# Editing a nanobody against a radical SAM core domain-containing protein

The target was a radical SAM core domain-containing protein from *Zestosphaera tikiterensis*.

Target sequence: MPPTHIKHHHQNKLEETATYKLFIPALKGRLSVVSLTSGGIVKIDWKAWTPQVYEALTGVNGVKAVERVKENVKLVNELSTSRPEPPLLVVSTLLVPGYVTIEEVEHIAEFLANVNPNIPYVLLAFYPKHLMSDLPTTSREHAFKAYEVARNAGLKEVFIGNVWLLSNSYTVKT

Starting nanobody, numbered sequentially along the chain: EVQLVESGGGVVQPGGSLRLSCVASRIDVGNSEMAWYRQTPGNQRDWLATILLGIFTSYADSVKGRFTVSRDNAKNTVYLQMNSLRPEDTALYYCRDDWGEYWGQGTLVTVSS

Backbone model:
Amino acid sequence: MPPTHIKHHHQNKLEETATYKLFIPALKGRLSVVSLTSGGIVKIDWKAWTPQVYEALTGVNGVKAVERVKENVKLVNELSTSRPEPPLLVVSTLLVPGYVTIEEVEHIAEFLANVNPNIPYVLLAFYPKHLMSDLPTTSREHAFKAYEVARNAGLKEVFIGNVWLLSNSYTVKT
Amino acid sequence: EVQLVESGGGVVQPGGSLRLSCVASRIDVGNSEMAWYRQTPGNQRDWLATILLGIFTSYADSVKGRFTVSRDNAKNTVYLQMNSLRPEDTALYYCRDDWGEYWGQGTLVTVSS
């Protein structure tokens, strides 16, 4: 069973800022345009579709976290129609070997495409650091198959990040 | 390993402009999350601007409208154009690959009359 206390070892100031901005408008009881007027990108890190996988990766309540991410994507997407340049919303998923399967990516991508097929979706190559140091880096097959299913779900802007980290250390089931 | 080298810092009067450069090796700035930070003595580094995948940009409120991040993929370089500089912009400026967690060594900007 995967560890239940996979912490976000490398909380990016940008990612924390984006999460903070999303919650500030909700706390005030109305949607704020602060992020739109600031010109910032809201990057939402969608860790997994399946609540149990989300919980295994993060240690938080997976059901609530997945529902919150879905709500945040819809909210920020609605706000982005007010400011098309630069894009307000970018969603990313870290391709953790053995946890974030092709099916996980497919479900997330289908949700995103149903909301707005133009949402940029970044598939980030995993590099084992601190915790989970026994996992390989994301394989090329994993990343490219994830890219394919995300495109096939209807997303028009799909990217693979940190491509130089990709390996051939494992294959993925279709 | 990954190497990030900042340049373009210097002394400038209030209201002036500078363009900082960050030349990267062993990563592709157009396929990375590249960011600029600054630090004053005794303080933590403050995030200023990000350019994600060479396309998507974001700015801290303190610099929005005055600073612009951009890149040149052929030179594997990220830029920070700083306009309308103020004395409080005096700091050591760092380039960072946020996904990889690699820092440059910094370039000093001094804004003084």
């Amino acid at each position: 069973m995967p560890p239940t206390h996979i912490k976000h070892h490398h909380q990016n100031k940008l990612e924390e800022t984006a999460t903070y901005k999303l919650f500030i408008p909700a706390l005030k009881g109305r949607l704020s345009v602060v992020s739109l007027t600031s010109g910032g990108i809201v990057k939402i890190d969608w860790k997994a579709w399946t609540p149990q996988v989300y919980e295994a990766l993060t240690g938080v309540n997976g059901v609530k976290a997945v529902e919150r991410v879905k709500e945040n994507v819809k909210l920020v997407n609605e706000l982005s129609t007010s400011r098309p340049e630069p894009p307000l919303l970018v969603v990313s998923t870290l391709l953790v070997p053995g946890y974030v399967t092709i099916e996980e990516v497919e479900h997330i991508a289908e949700f995103l495409a149903n909301v707005n097929p133009n949402i940029p979706y970044v598939l980030l190559a995993f590099y084992p650091k601190h915790l989970m140091s026994d996992l390989p880096t994301t394989s090329r097959e994993h990343a490219f198959k994830a890219y394919e299913v995300a495109r096939n779900a209807g997303l028009k802007e799909v990217f693979i990040g940190n491509v130089w980290l990709l390996s051939n250390s494992y294959t993925v089931k279709t | 390993e990954v190497q990030l080298v900042e340049s373009g810092g210097g002394v400038v009067q209030p209201g002036g402009s500078l363009r900082l450069s960050c030349v990267a090796s062993r990563i592709d700035v157009g396929n990375s999350e590249m960011a600029w930070y600054r630090q004053t003595p005794g303080n933590q580094r403050d995030w200023l601007a990000t350019i994600l995948l060479g396309i998507f940009t974001s700015y801290a409120d303190s610099v929005k409208g005055r600073f612009t991040v951009s890149r040149d993929n052929a030179k594997n370089t990220v830029y920070l154009q700083m306009n309308s500089l103020r004395p409080e912009d005096t700091a050591l400026y760092y380039c960072r690959d946020d996904w990889g967690e690699y820092w440059g060594q910094g370039t000093l900007v001094t804004v003084s009359s």

All structures here were computed, and every binding outcome is a prediction drawn from them, not a measurement.

## Phenylalanine 56 to tyrosine, tryptophan 99 to valine

The binder's Phe56, in CDR2, lay against target Pro87, Val90, Pro120 and Phe159, while its Trp99, in CDR3, covered target Val122, Leu124 and Gly161. In the prediction, this candidate looked like a worse binder than the baseline, the starting design. It had no reliable placement. A hydroxyl added to one greasy patch, or a large ring removed from the other, could have been responsible.

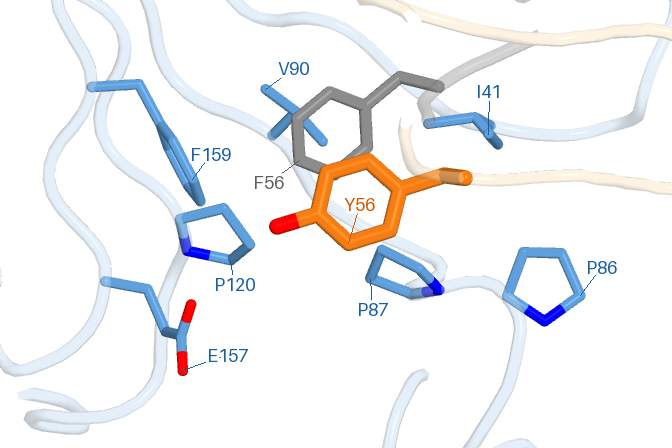
Phenylalanine 56 to tyrosine near target Pro87, Val90, Pro120 and Phe159, with the old side chain gray, the new one orange and target residues blue. Dashes in these pictures mark polar contacts in a single prediction; the description keeps to bonds found in a majority of the models.

## Phenylalanine 56 to arginine, aspartate 97 to valine

The same Phe56 ring was replaced, along with CDR3's Asp97, which had no lasting target contact. Under these edits, predicted binding was worse. The complex was too uncertain to read, though a charge would plausibly sit poorly in Phe56's nonpolar niche.

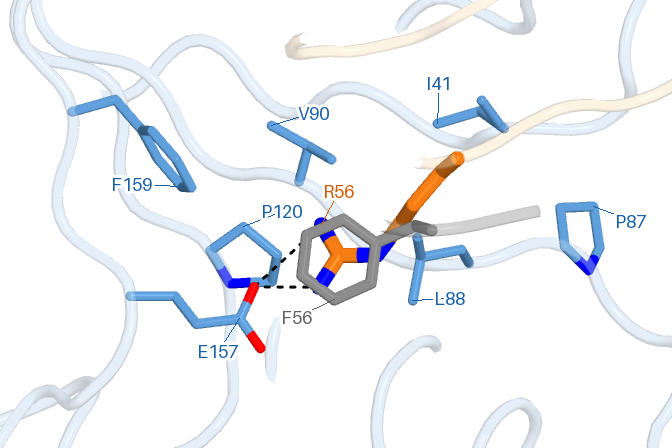
Phenylalanine 56 to arginine near target Val90, Pro120 and Phe159.

## Leucine 53 to proline, tyrosine 59 to phenylalanine

In CDR2, Leu53 rested on target Val122 and Phe159, and Tyr59 grazed target Ser38. The computed verdict was reduced binding. No dependable pose emerged; proline may have distorted the loop while removing leucine's reach.

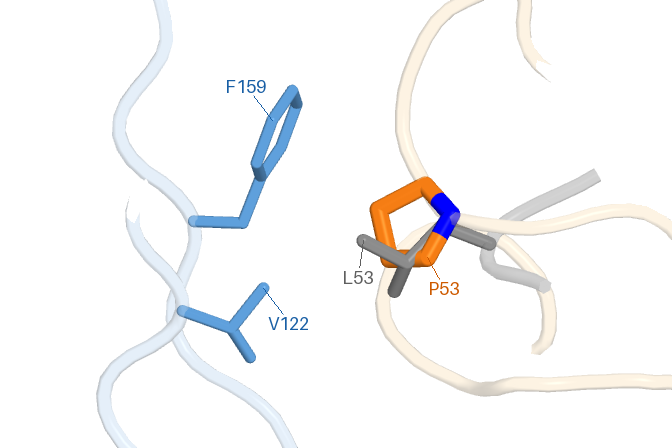
Leucine 53 to proline beside target Val122 and Phe159.

## Arginine 26 to serine, glycine 100 to leucine

CDR1's Arg26 had no consistent partner, and CDR3's Gly100 hydrogen-bonded through its backbone to target Lys129. This candidate looked like a far better binder in the model and became the baseline. In a shifted pose, Leu100 kept that bond and lay against target Tyr127 and Trp164, while Ser26 brushed Trp164. Covering those aromatic rings probably helped, although the edits were not tested separately.

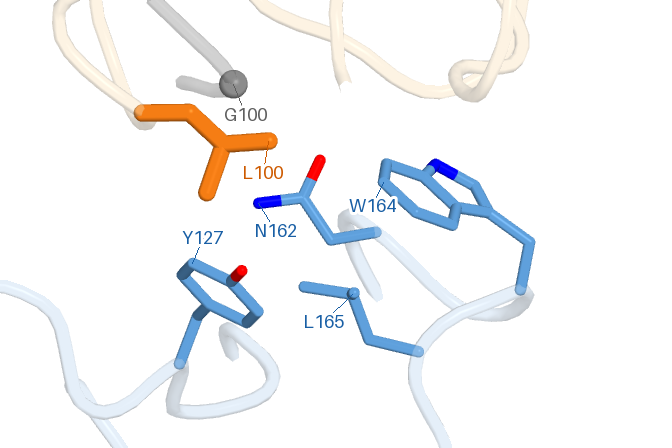
Glycine 100 to leucine near target Tyr127 and Trp164.

## Serine 26 to arginine, tryptophan 99 to phenylalanine

Binder Ser26 skimmed target Trp164, and Trp99 now spanned target Val122, Leu124, Gly161 and Asn162. With these substitutions, modelled binding was worse. The binder moved, and the restored Arg26 also just skimmed Trp164. Phe99 retained Leu124 and Asn162 but lost Val122 and Gly161, suggesting that its ring was too small for the patch.

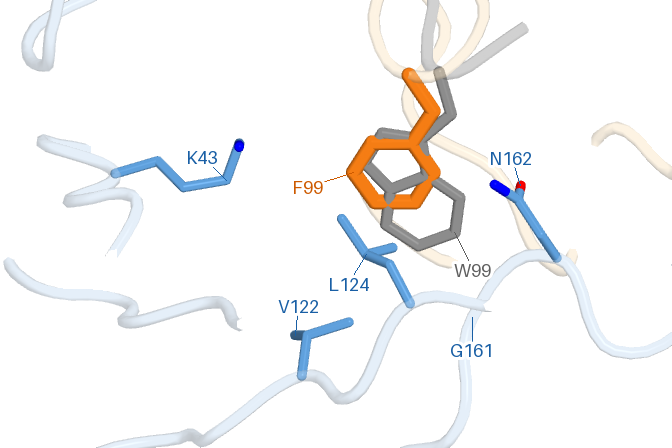
Tryptophan 99 to phenylalanine near target Val122, Leu124, Gly161 and Asn162.

## Leucine 53 to lysine, serine 58 to proline

Binder Leu53 contacted target Val122 and Phe159, and CDR2's Ser58 sat against target Ile41. The predicted verdict was greatly reduced binding. There was no trustworthy pose, but a charge on a hydrophobic surface and a proline-constrained backbone were both plausible liabilities.

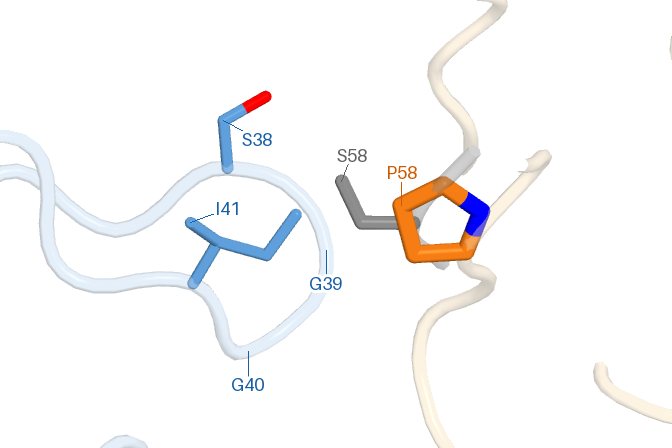
Serine 58 to proline near target Gly40 and Ile41.

## Serine 32 to glutamine, isoleucine 55 to proline

CDR1's Ser32 lightly touched target Asn162 and Trp164, while CDR2's Ile55 leaned on target Phe159. The candidate was predicted to be a far worse binder than the baseline. In the altered pose, Gln32 hydrogen-bonded to Asn162 and pressed against it and Trp164, but Pro55 had no stable contact. Losing the grip on Phe159, or reshaping CDR2, may have outweighed glutamine's gains.

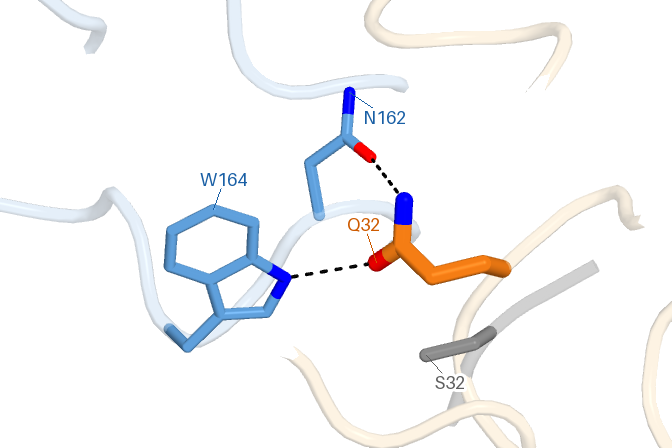
Serine 32 to glutamine beside target Asn162 and Trp164.

## Serine 58 to asparagine, aspartate 98 to tyrosine

Binder Ser58 adjoined target Ile41, whereas CDR3's Asp98 had no regular partner. Under this pair, computed binding was far worse. The binder could not be placed with confidence. Asparagine might have crowded Ile41, or tyrosine might have disturbed CDR3.

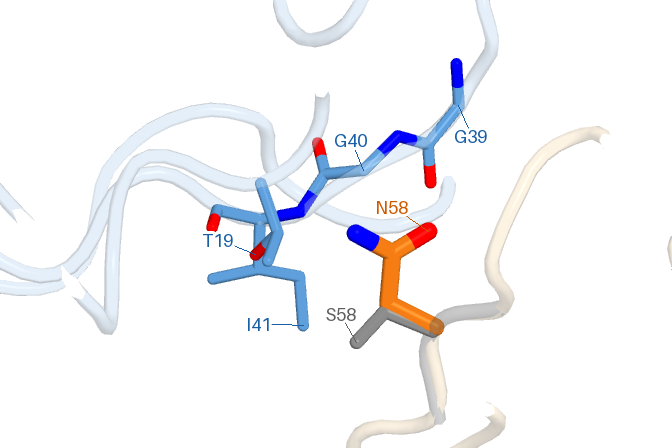
Serine 58 to asparagine near target Gly40 and Ile41, with the variant laid onto the earlier design's pose.

## Glutamate 33 to aspartate, threonine 57 to isoleucine

CDR1's Glu33 formed a salt bridge with target Lys43, and CDR2's Thr57 grazed target Ile41. The modelled verdict was improved binding, and both edits entered the baseline. The pose adjusted, with Asp33 keeping the salt bridge and Ile57 making no persistent contact. A shorter acid might hold the lysine with less flexibility, but the contacts did not explain the gain.

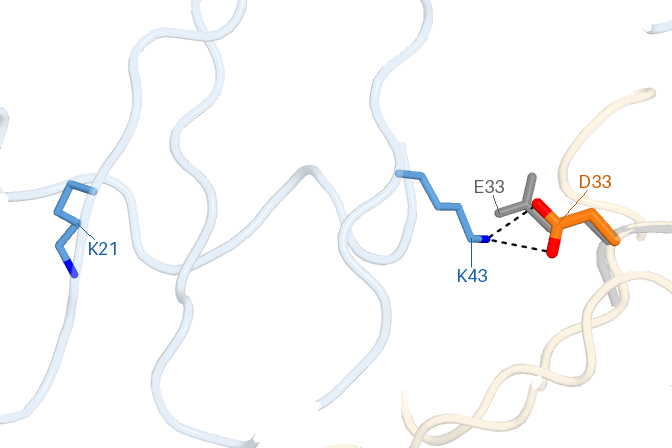
Glutamate 33 to aspartate near target Lys21 and Lys43.

## Serine 26 to lysine, phenylalanine 56 to asparagine

Binder Ser26 brushed target Trp164, and Phe56 now rested on target Pro120 and Phe159. This candidate looked like a worse binder in the prediction. Lys26 still only brushed Trp164, while Asn56 moved to target Ile41 and Pro86 and hydrogen-bonded to the Pro87 backbone. As the pose shifted, binder Asn31, Leu53 and Ile55 gained contacts, but Leu100 left Trp164. The new contacts apparently did not repay the lost hydrophobic packing.

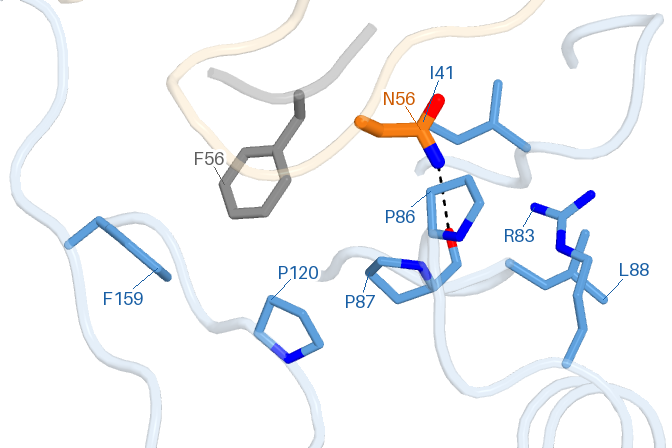
Phenylalanine 56 to asparagine among target Ile41, Pro86, Pro87, Pro120 and Phe159.

## Threonine 50 to valine, tyrosine 102 to aspartate

CDR2's Thr50 made glancing contact with target Lys43, as did CDR3's Tyr102 with target Tyr127 and Lys129. With these edits, predicted binding was far worse. Val50 just reached target Gly39, and Asp102 had no steady partner. The repositioned binder gained packing through Trp47, Leu52 and Leu53, but its Asn31 lost contact with target Gly161 and hydrogen bonds to the Ile160 and Asn162 backbone. Loosening that anchor was a likely cost.

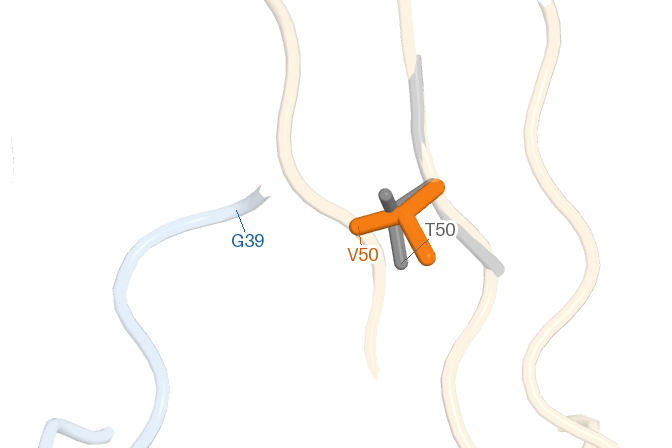
Threonine 50 to valine near target Gly39, with the old binder laid onto the new pose.

## Asparagine 31 to arginine, tryptophan 99 to lysine

CDR1's Asn31 hydrogen-bonded to the backbone of target Ile160, Asn162 and Val163, while binder Trp99 covered target Val122, Leu124 and Gly161. The computed verdict was sharply reduced binding. No credible pose was found. Arginine was probably too long to reproduce asparagine's bonds, and lysine a poor substitute for a broad ring.

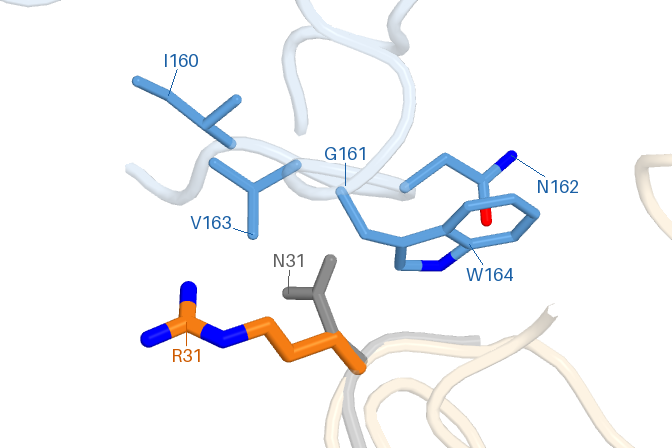
Asparagine 31 to arginine beside target Ile160 through Trp164, with the variant laid onto the earlier design's pose.

## Aspartate 33 to proline, glutamate 101 to arginine

Binder Asp33 paired with target Lys43, and CDR3's Glu101 lay just within reach of target Lys129. The model made this candidate a far worse binder than the baseline. Its placement was unresolved, but both edits removed an acid near a target lysine, and arginine could have added repulsion.

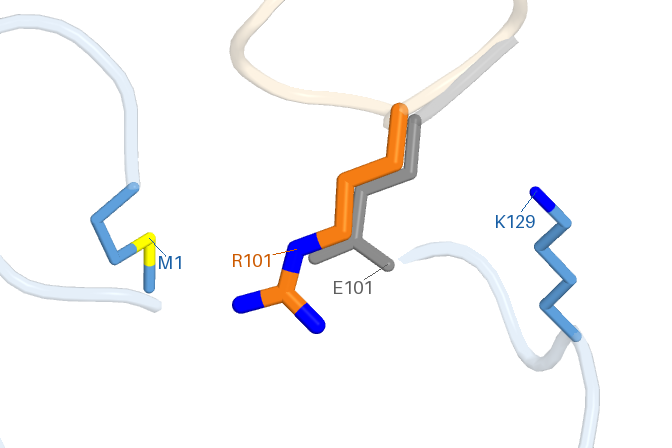
Glutamate 101 to arginine near target Met1 and Lys129, with the variant laid onto the earlier design's pose.

## Serine 58 to proline, leucine 100 to valine

Binder Ser58 nestled against target Gly40 and Ile41, while Leu100 touched target Trp164 and bonded through its backbone to target Lys129. Under these changes, modelled binding was far worse. As in the earlier candidate with Pro58, no reliable pose emerged. Proline may have strained CDR2, and valine may have fallen short of Trp164.

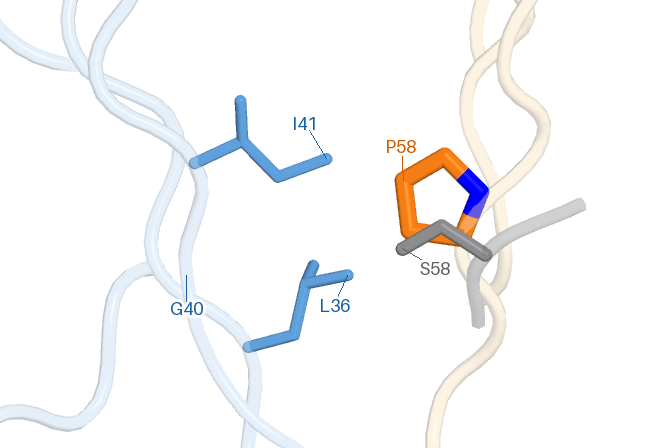
Serine 58 to proline beside target Leu36, Gly40 and Ile41.

## Phenylalanine 56 to valine, arginine 96 to valine

Binder Phe56 lay on target Pro120 and Phe159, and CDR3's Arg96 had no lasting contact. The predicted verdict was reduced binding. In the shifted complex, Val56 met target Ile41 and Pro87 instead, and Val96 remained unengaged. Binder Leu100 gained target Asn162, while Ser58 lost target Gly40. Hydrophobicity alone seemed insufficient at position 56 without the ring's size and shape.

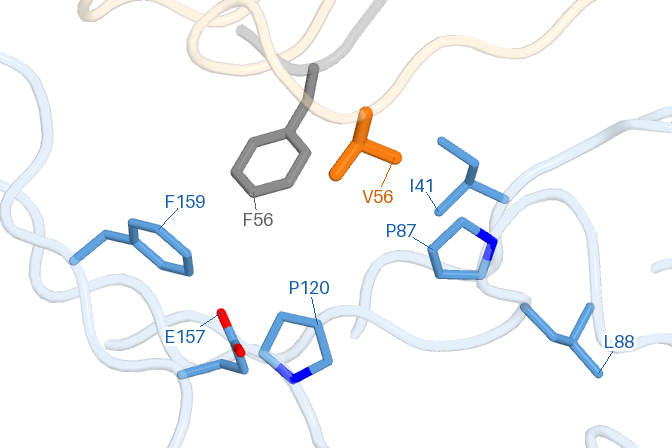
Phenylalanine 56 to valine near target Ile41, Pro87, Pro120 and Phe159.

## Arginine 96 to isoleucine, tryptophan 99 to alanine

Binder Arg96 had no steady partner, whereas Trp99 covered target Val122, Leu124 and Gly161. This candidate looked like a far worse binder in the computation. Ile96 stayed unengaged, and Ala99 only grazed target Leu94 and Leu124. The binder slid, bringing Leu52 and Leu53 onto target Val122, while Leu52, Ile55 and Ser58 lost target Val90, Phe159 and Gly40, respectively. Removing the large ring probably unseated the interface.

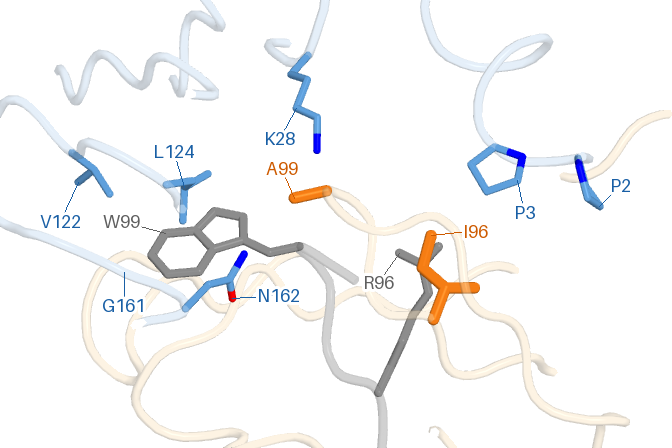
Tryptophan 99 to alanine and arginine 96 to isoleucine, with target residues including Val122, Leu124 and Gly161.

## The final design and the target's preferences

The best design combined arginine 26 to serine, glutamate 33 to aspartate, threonine 57 to isoleucine and glycine 100 to leucine. It had a confidently modelled interface and was predicted to bind far better than the start.

Final sequence: EVQLVESGGGVVQPGGSLRLSCVASSIDVGNSDMAWYRQTPGNQRDWLATILLGIFISYADSVKGRFTVSRDNAKNTVYLQMNSLRPEDTALYYCRDDWLEYWGQGTLVTVSS

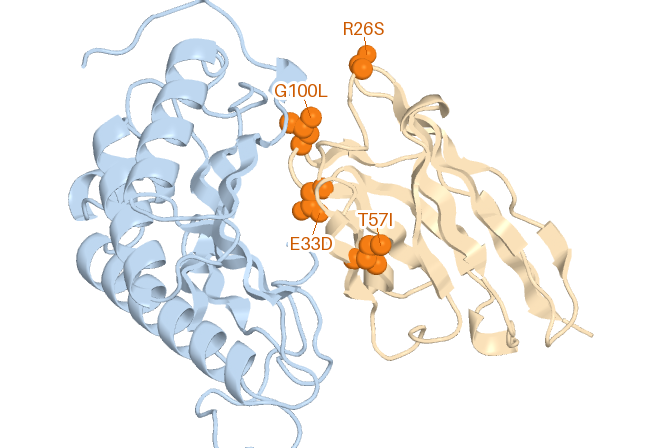
The whole final complex, with the target pale blue, the binder pale orange and side chains that differ from the start as orange spheres.

Edits always came in pairs, so preferences at single positions remain inferences. The predictions favored broad hydrophobic coverage of the target's strands: binder Trp99 over Val122, Leu124 and Gly161, Phe56 over Pro120 and Phe159, and aliphatic side chains at 52, 53 and 55 against Val90 and Phe159. They also favored binder Leu100, which joined Ile27 and Asp28 around target Trp164 while keeping its backbone bond to target Lys129.

On the polar side, the models favored binder Asn31 against the target backbone from Ile160 to Val163, an acid at 33 facing target Lys43, and a small serine at 58 beside target Gly40 and Ile41. They argued against shrinking the rings at 56 and 99, putting polar or charged groups on the hydrophobic patches, and introducing proline into CDR2.